Shaping a nanobody against a VOC domain-containing protein

The target is a VOC domain-containing protein, with this sequence: MPATGAVRQVALSAGRDLDATLVFWRDVLGMSIHARYDPPGIAFIMAGNVRLLFTDGIPAGTLYLDMSGLEAFYAEAKAAGIPFTAPPALVHRDTEGQFGPAGESEWMAFIKDPAGNTIGLVERRPPQEQ

Its site is a patch of strands and adjoining loops. The strands supply Q9, Y37, I42, F44, R51, L53, T55 and D56, and the loops add P39, P40 and G57.

The binder is a 116-residue nanobody that starts as: EVQLQASGGGLVQAGGSLRLSCAASRSVDNLLTMGWYRQAPGKQRELVASILFSGSTKYPDSVKGRFAISRDNAENTVYLQMNSLKPEDTAVYYCNTITFDGREFWGQGTQVTVSS

In silico complex, binder last:
């Protein structure tokens, strides 16, 4: 029986200003613009093997991205005046290894792009020795 | 691969109307955008109308209020209704599409000539 595979593409709102949205993803989140068609005002960014489509006419969405060095990123972005909706915080200690190596903790911060999309920035950290 | 067949061009007097059709070789529900562009001799190709999969439409100021783009999913066709035509609307009109994986395809042009 055939089954669904991995996520291939996610659509996100481009907002009213595609340039501003793409500048944010390129310059704040460090992503590369893979393709841009303007007009009519759409763009594609590759996040690993997942294609991100930015387009008009859909509501703002939420996406979670892995980030190494979350605290350093937060400090730099905050100093640059980029607003976070939530600072880095512990979300979950994965004691049993449900979603990765057992004992790792999951930390998240939240930021919004100019289109109103919410980006969760996720870092798993090793367990602390006691 | 998407094949597009544009039709409906012709000669019309100023103030008249024409309806262009663009038939697609696969369902228009599977296409991210459909659009109409035009090119007059010696000028750059310019967007005339676009429709996104969401139904959202865009028009430049030069045609806004006079042109309307629409989809007909049952016929796999996109239409451009052109009203209140002016001599400056004279051009070759091309339809295009962008697929959800970011590939762009163009149809053959259809000539629209607006006489004064």
């Amino acid at each position: 029986m055939p089954a669904t595979g991995a996520v291939r593409q996610v659509a996100l709102s481009a907002g009213r200003d595609l340039d501003a949205t793409l500048v944010f993803w390129r310059d704040v989140l460090g992503m590369s613009i893979h393709a841009r068609y303007d007009p009519p005002g759409i763009a594609f960014i590759m996040a690993g093997n997942v294609r991100l489509l930015f387009t008009d006419g859909i509501p703002a969405g939420t996406l979670y991205l892995d980030m190494s060095g979350l605290e350093a990123f937060y400090a730099e972005a905050k100093a640059a005046g980029i607003p976070f909706t939530a600072p880095p915080a512990l979300v979950h200690r994965d004691t049993e290894g449900q979603f990765g190596p057992a004992g790792e903790s999951e930390w998240m911060a939240f930021i919004k792009d100019p289109a109103g999309n919410t980006i969760g920035l996720v870092e798993r950290r090793p367990p602390q020795e006691q | 691969e998407v094949q597009l067949q544009a039709s409906g061009g012709g000669l019309v007097q100023a103030g008249g109307s024409l309806r262009l059709s663009c038939a697609a070789s696969r369902s228009v529900d599977n296409l991210l955008t459909m659009g109409w562009y035009r090119q007059a001799p010696g000028k750059q190709r310019e967007l005339v109308a676009s429709i996104l999969f969401s139904g959202s439409t865009k028009y430049p100021d030069s045609v806004k209020g006079r042109f309307a783009i629409s989809r007909d999913n049952a016929e796999n066709t996109v239409y451009l209704q052109m009203n209140s035509l002016k001599p400056e609307d004279t051009a070759v009109y091309y339809c295009n599409t962008i697929t959800f994986d970011g590939r762009e395809f163009w149809g053959q042009g259809t000539q629209v000539t607006v006489s004064s």

Numbering runs sequentially along each chain and follows no antibody scheme. All structures and outcomes here are computed predictions, and none comes from an experiment. Each variant is made from the template, the best design so far, and is compared with it. Replacements always refer to the binder.

Q: What does E104F, in CDR3, do to the starting design?

A: It is predicted to weaken binding greatly. The binder's E104 lies against target Y37, whereas with phenylalanine the model cannot place the nanobody reliably. Two aromatic rings can pair well, but this position may need the flexibility or charge of glutamate. The template is unchanged.

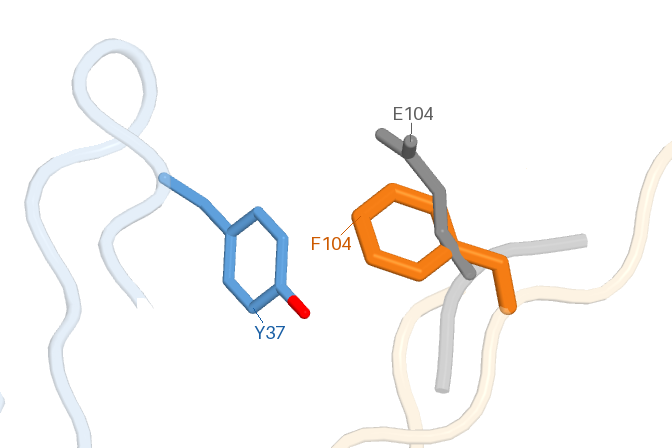
E104F beside target Y37, with the old side chain in gray, the new one in orange and target residues in blue. Dashes in these pictures mark polar contacts in a single prediction; some don't hold up in repeat predictions, and the text doesn't count them.

Q: How does S50R, in CDR2, fare?

A: The variant is far less likely to bind, by the model. The binder's serine only grazes target P40, and arginine leaves the docking uncertain. A long, charged side chain probably finds too little room by the proline, so S50 stays.

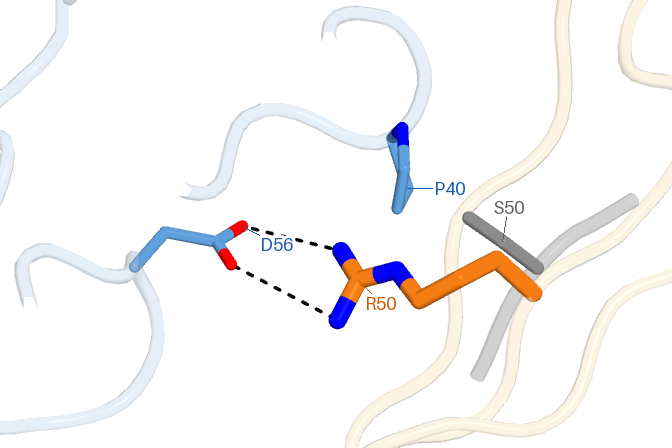
S50R with target P40 and D56.

Q: What happens when I98Y and E104K are made together in CDR3?

A: The pair is predicted to destabilize the complex severely and is dropped. In the template, I98 rests on target Y37 and P40, and E104 also meets that tyrosine. The variant has no dependable binding geometry. Added bulk and a reversed charge are both plausible causes, and this comparison cannot separate them.

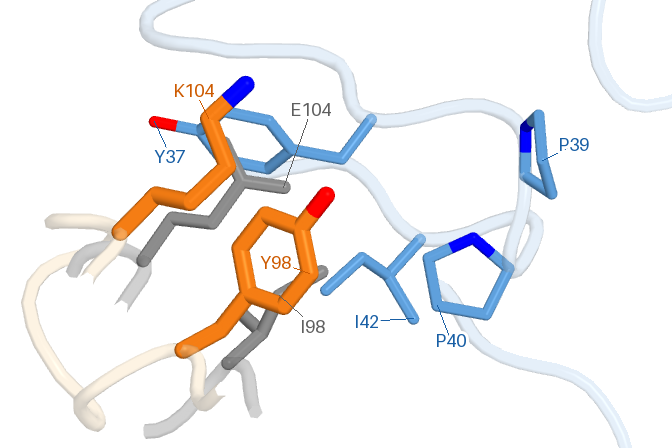
I98Y and E104K with target Y37, P39, P40 and I42.

Q: Staying in CDR3, what about G102Y?

A: It underperforms in silico by a wide margin. The backbone of the binder's G102 forms a hydrogen bond to target Y37, but with tyrosine the model settles on no clear arrangement. Glycine can bend and approach a surface as other residues cannot, which may be what that bond requires. The template keeps it.

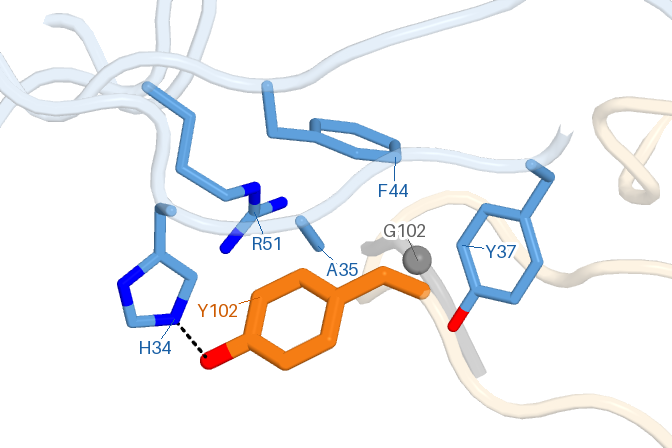
G102Y with target H34, A35, Y37, F44 and R51.

Q: And G102T, at the same position?

A: This variant is expected to be a much weaker binder too. Again, a complex with a backbone bond to target Y37 gives way to an uncertain one. Threonine is far smaller than tyrosine, so the two results suggest that even a modest side chain is hard to accommodate. G102 remains.

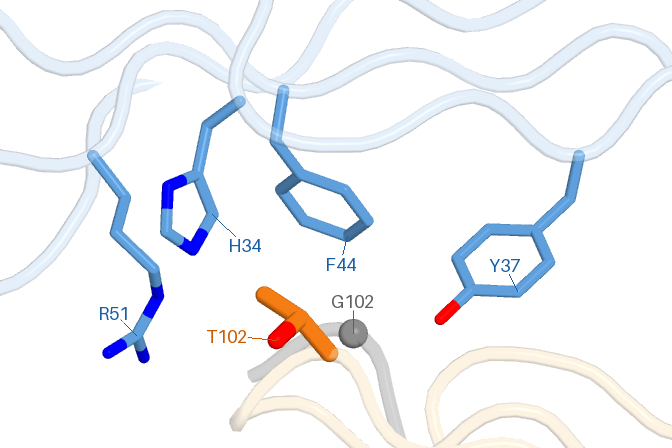
G102T with target H34, Y37, F44 and R51.

Q: What follows from combining L32Y in CDR1 with I98L in CDR3?

A: Predicted binding weakens sharply, and neither replacement is kept. The binder's L32 sits on target I42 and L53, and its I98 on target Y37 and P40. After the change, no placement is trustworthy. Tyrosine adds bulk and leucine moves a branch point, so either could upset a close nonpolar fit.

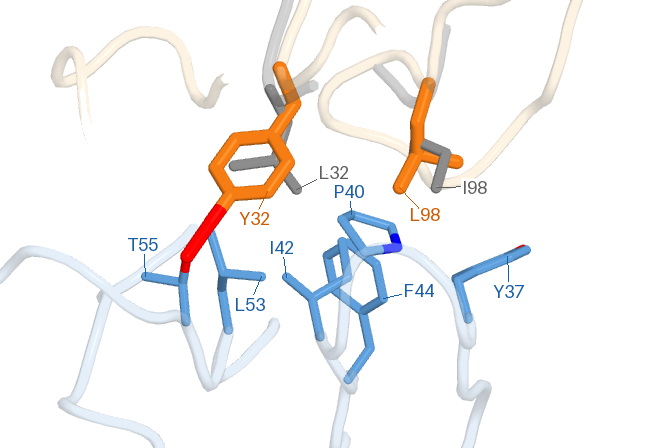
L32Y and I98L with target Y37, P40, I42, F44 and L53.

Q: What is the effect of F100Q, in CDR3?

A: It is predicted to strengthen binding, and this variant becomes the template. Both residues make a backbone hydrogen bond to target Q9, so the contacts do not explain the gain. Perhaps neutral, polar glutamine suits these surroundings better than a ring with no steady packing partner.

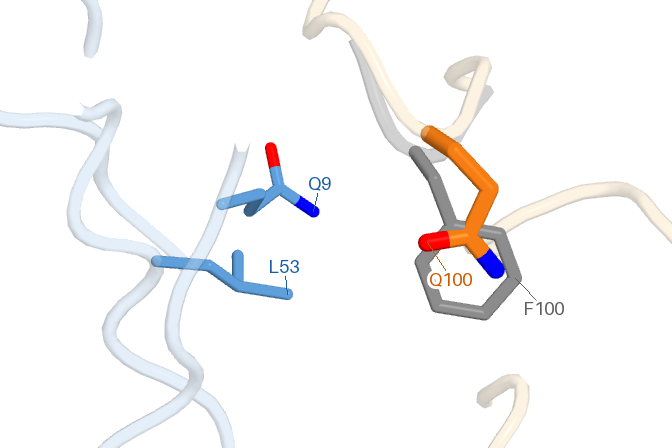
F100Q with target Q9 and L53.

Q: How does D29A, in CDR1, compare with this template?

A: Predicted binding is about the same. Neither aspartate nor alanine keeps up a contact with the target, so the charge seems to matter little to the interface. The template retains D29.

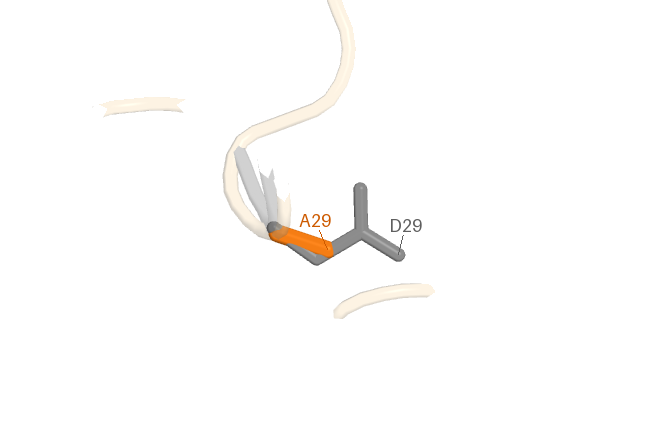
D29A, with no target residue near enough to draw.

Q: What does S56I do in CDR2?

A: The variant outperforms the template in silico and takes its place. The binder's serine hydrogen-bonds to target D56, while isoleucine lies against target G57 instead. An exposed hydrogen bond competes with water and may be worth little. Covering a glycine, whose backbone is open to close approach, plausibly contributes more.

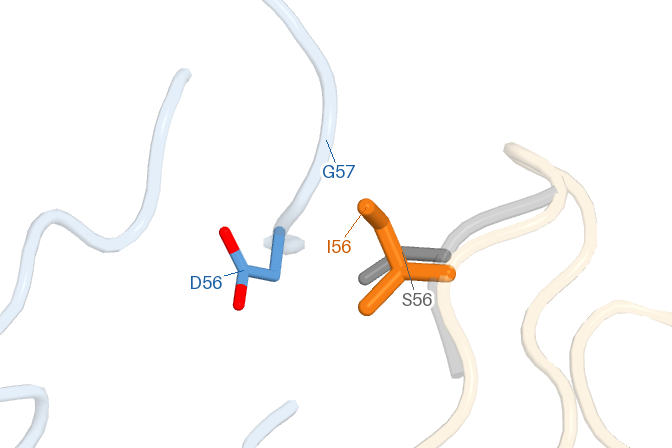
S56I with target D56 and G57.

Q: With Q100 and I56 in the template, what about L32K in CDR1?

A: It is expected to be a weaker binder. The binder's leucine now nestles among target I42, F44 and L53, and lysine holds on to none of them. This hydrophobic cluster offers a charge no partner, which likely explains the loss. L32 stays.

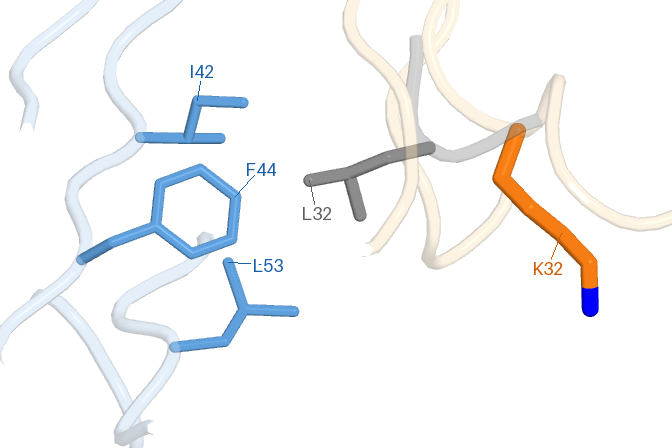
L32K with target I42, F44 and L53.

Q: Back in CDR3, how does Q100R fare?

A: It is less likely to bind, by the model, so Q100 is kept. The backbone bond to target Q9 survives, but CDR1 and CDR2 contacts shift. The binder's F53 gains target I58, and its I56 gains target D56. Meanwhile its T33 and L52 lose target P40, and its S54 loses a hydrogen bond to the backbone of target D56. The longer, charged side chain may nudge the whole nanobody into a poorer position.

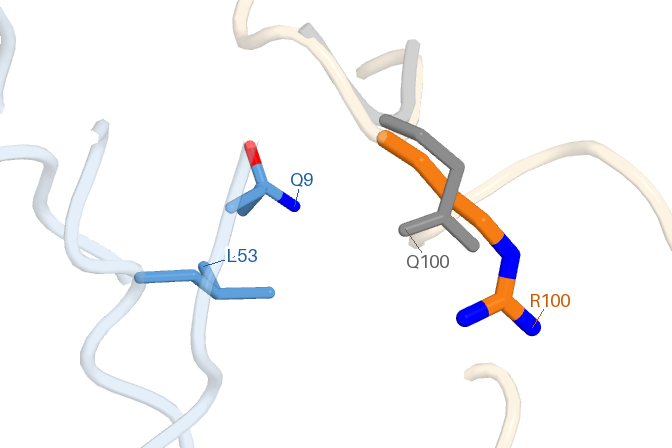
Q100R with target Q9 and L53.

Q: What comes of D101N, one residue along?

A: The predicted stability of the complex is essentially unchanged. Aspartate and asparagine both just brush target Q9, F44 and R51. A nearby arginine might seem to call for an acid, but so light a contact apparently gains little from the charge. D101 remains in the template.

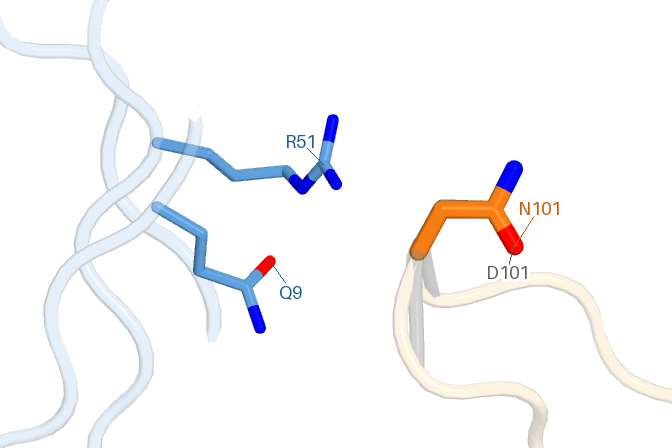
D101N with target Q9 and R51.

Q: What if T33R in CDR1 is paired with I98M in CDR3?

A: Together they are predicted to destabilize the complex greatly and are set aside. In the template, T33 touches target P40, and I98 touches target Y37 and I42. The model finds no convincing fit for the variant. Arginine brings charge to a largely nonpolar surface, and methionine is floppier than isoleucine, but neither can be singled out.

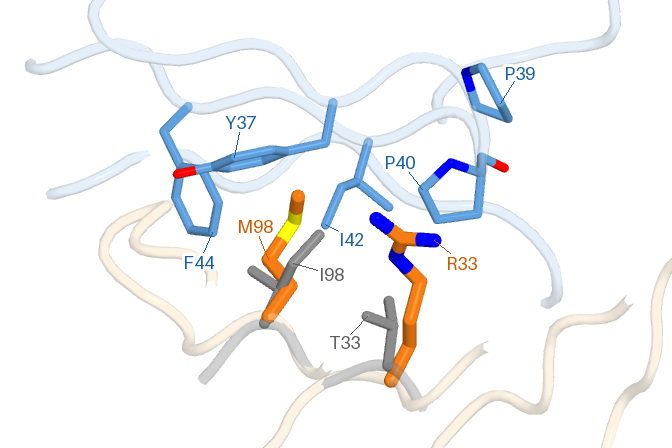
T33R and I98M laid onto the earlier design's pose, with target Y37, P39, P40, I42 and F44.

Q: How does I98F perform by itself?

A: It heavily underperforms in silico. The ring keeps isoleucine's contacts with target Y37 and I42 and adds target P40, while the binder's I56 gains target D56. However, the binder's L32 loses target F44, its E104 loses target Y37, and its own framework Y37 loses a hydrogen bond to the backbone of target P39. The ring seems to win its contact at its neighbors' expense, and I98 stays.

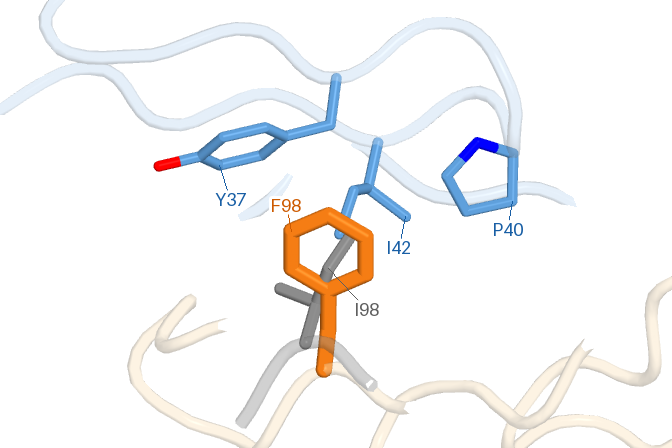
I98F with target Y37, P40 and I42.

Q: And I98Y alone?

A: It is expected to be a far weaker binder and is not kept. Like phenylalanine, tyrosine adds target P40 to the contacts with target Y37 and I42, and the binder's E104 again parts from target Y37. Both rings appear too bulky here. This replacement could thus account for much of the earlier loss with E104K, although the template was different then.

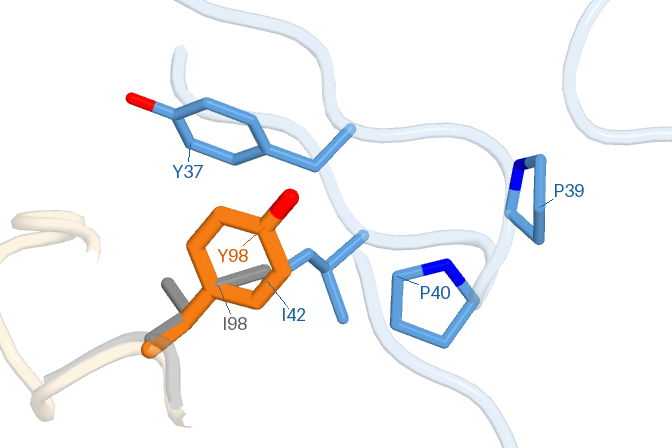
I98Y with target Y37, P39, P40 and I42.

Q: What happens with T33Y in CDR1 and L52F in CDR2 together?

A: The pair is predicted to stabilize the complex, and the variant becomes the template. Y33 keeps threonine's contact with target P40, F52 keeps leucine's contacts with target P40 and D56, and both now reach target I42. The binder's Y37, S54 and K58 lose hydrogen bonds to the backbone of target P39, D56 and P40, respectively. Broader nonpolar packing seems to outweigh those losses, though the credit cannot be divided between the two rings.

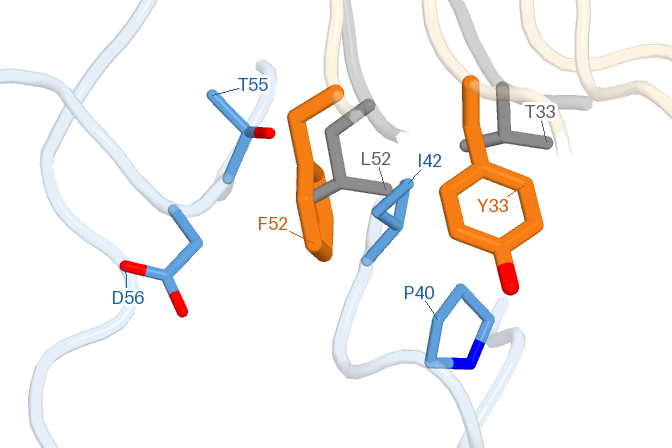
T33Y and L52F with target P40, I42, T55 and D56.

Q: What does D29A do in this template?

A: It performs about as well as the template in silico. Position 29 of the binder still makes no lasting target contact with either side chain, and the replacement is not carried forward.

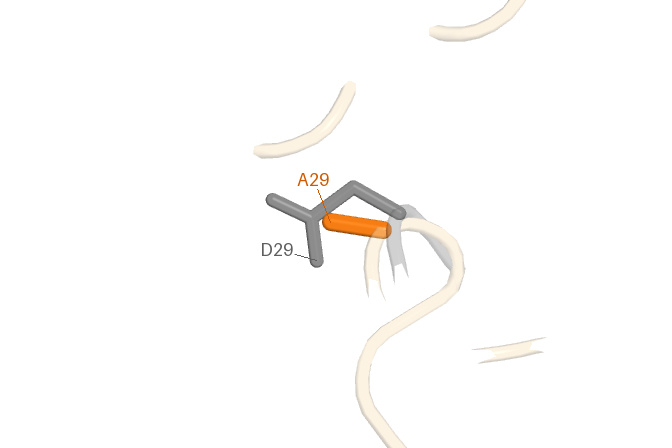
D29A, with no target residue within drawing range.

The best design overall carries T33Y, L52F, S56I and F100Q. It is predicted to bind far more strongly than the starting nanobody, and its interface is modelled with confidence. Its sequence is: EVQLQASGGGLVQAGGSLRLSCAASRSVDNLLYMGWYRQAPGKQRELVASIFFSGITKYPDSVKGRFAISRDNAENTVYLQMNSLKPEDTAVYYCNTITQDGREFWGQGTQVTVSS

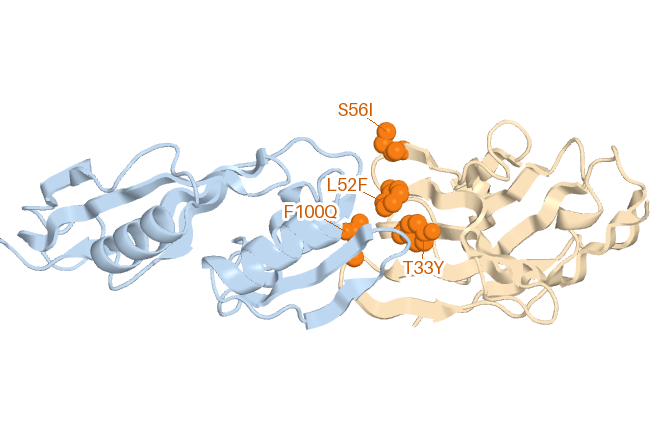
The final complex, with the target in pale blue, the binder in pale orange and the side chains that differ from the start as orange spheres.

For this target, the predictions favor a well-fitted nonpolar center. The binder's L32 covers target I42, F44 and L53, its aromatic Y33 and F52 share target P40 and I42, and its compact, branched I98 meets target Y37 and P40. At the edges, the binder's L47 rests on target P39, its S54 and hydrophobic I56 lie on target G57, and its K58 forms a salt bridge with target D56.

In CDR3, the predictions favor neutral, polar glutamine at 100 and glycine at 102, whose backbones bond to target Q9 and Y37, and glutamate at 104 against that same tyrosine. They are largely indifferent to the charge removals tried at binder positions 29 and 101. They argue against positive charge at binder positions 32, 50 and 100, rings at 98 and 104, and adding a side chain at 102. Extra bulk is favored where it extends the packing over target P40, I42 and G57, and is best avoided where it crowds CDR3 against target Y37.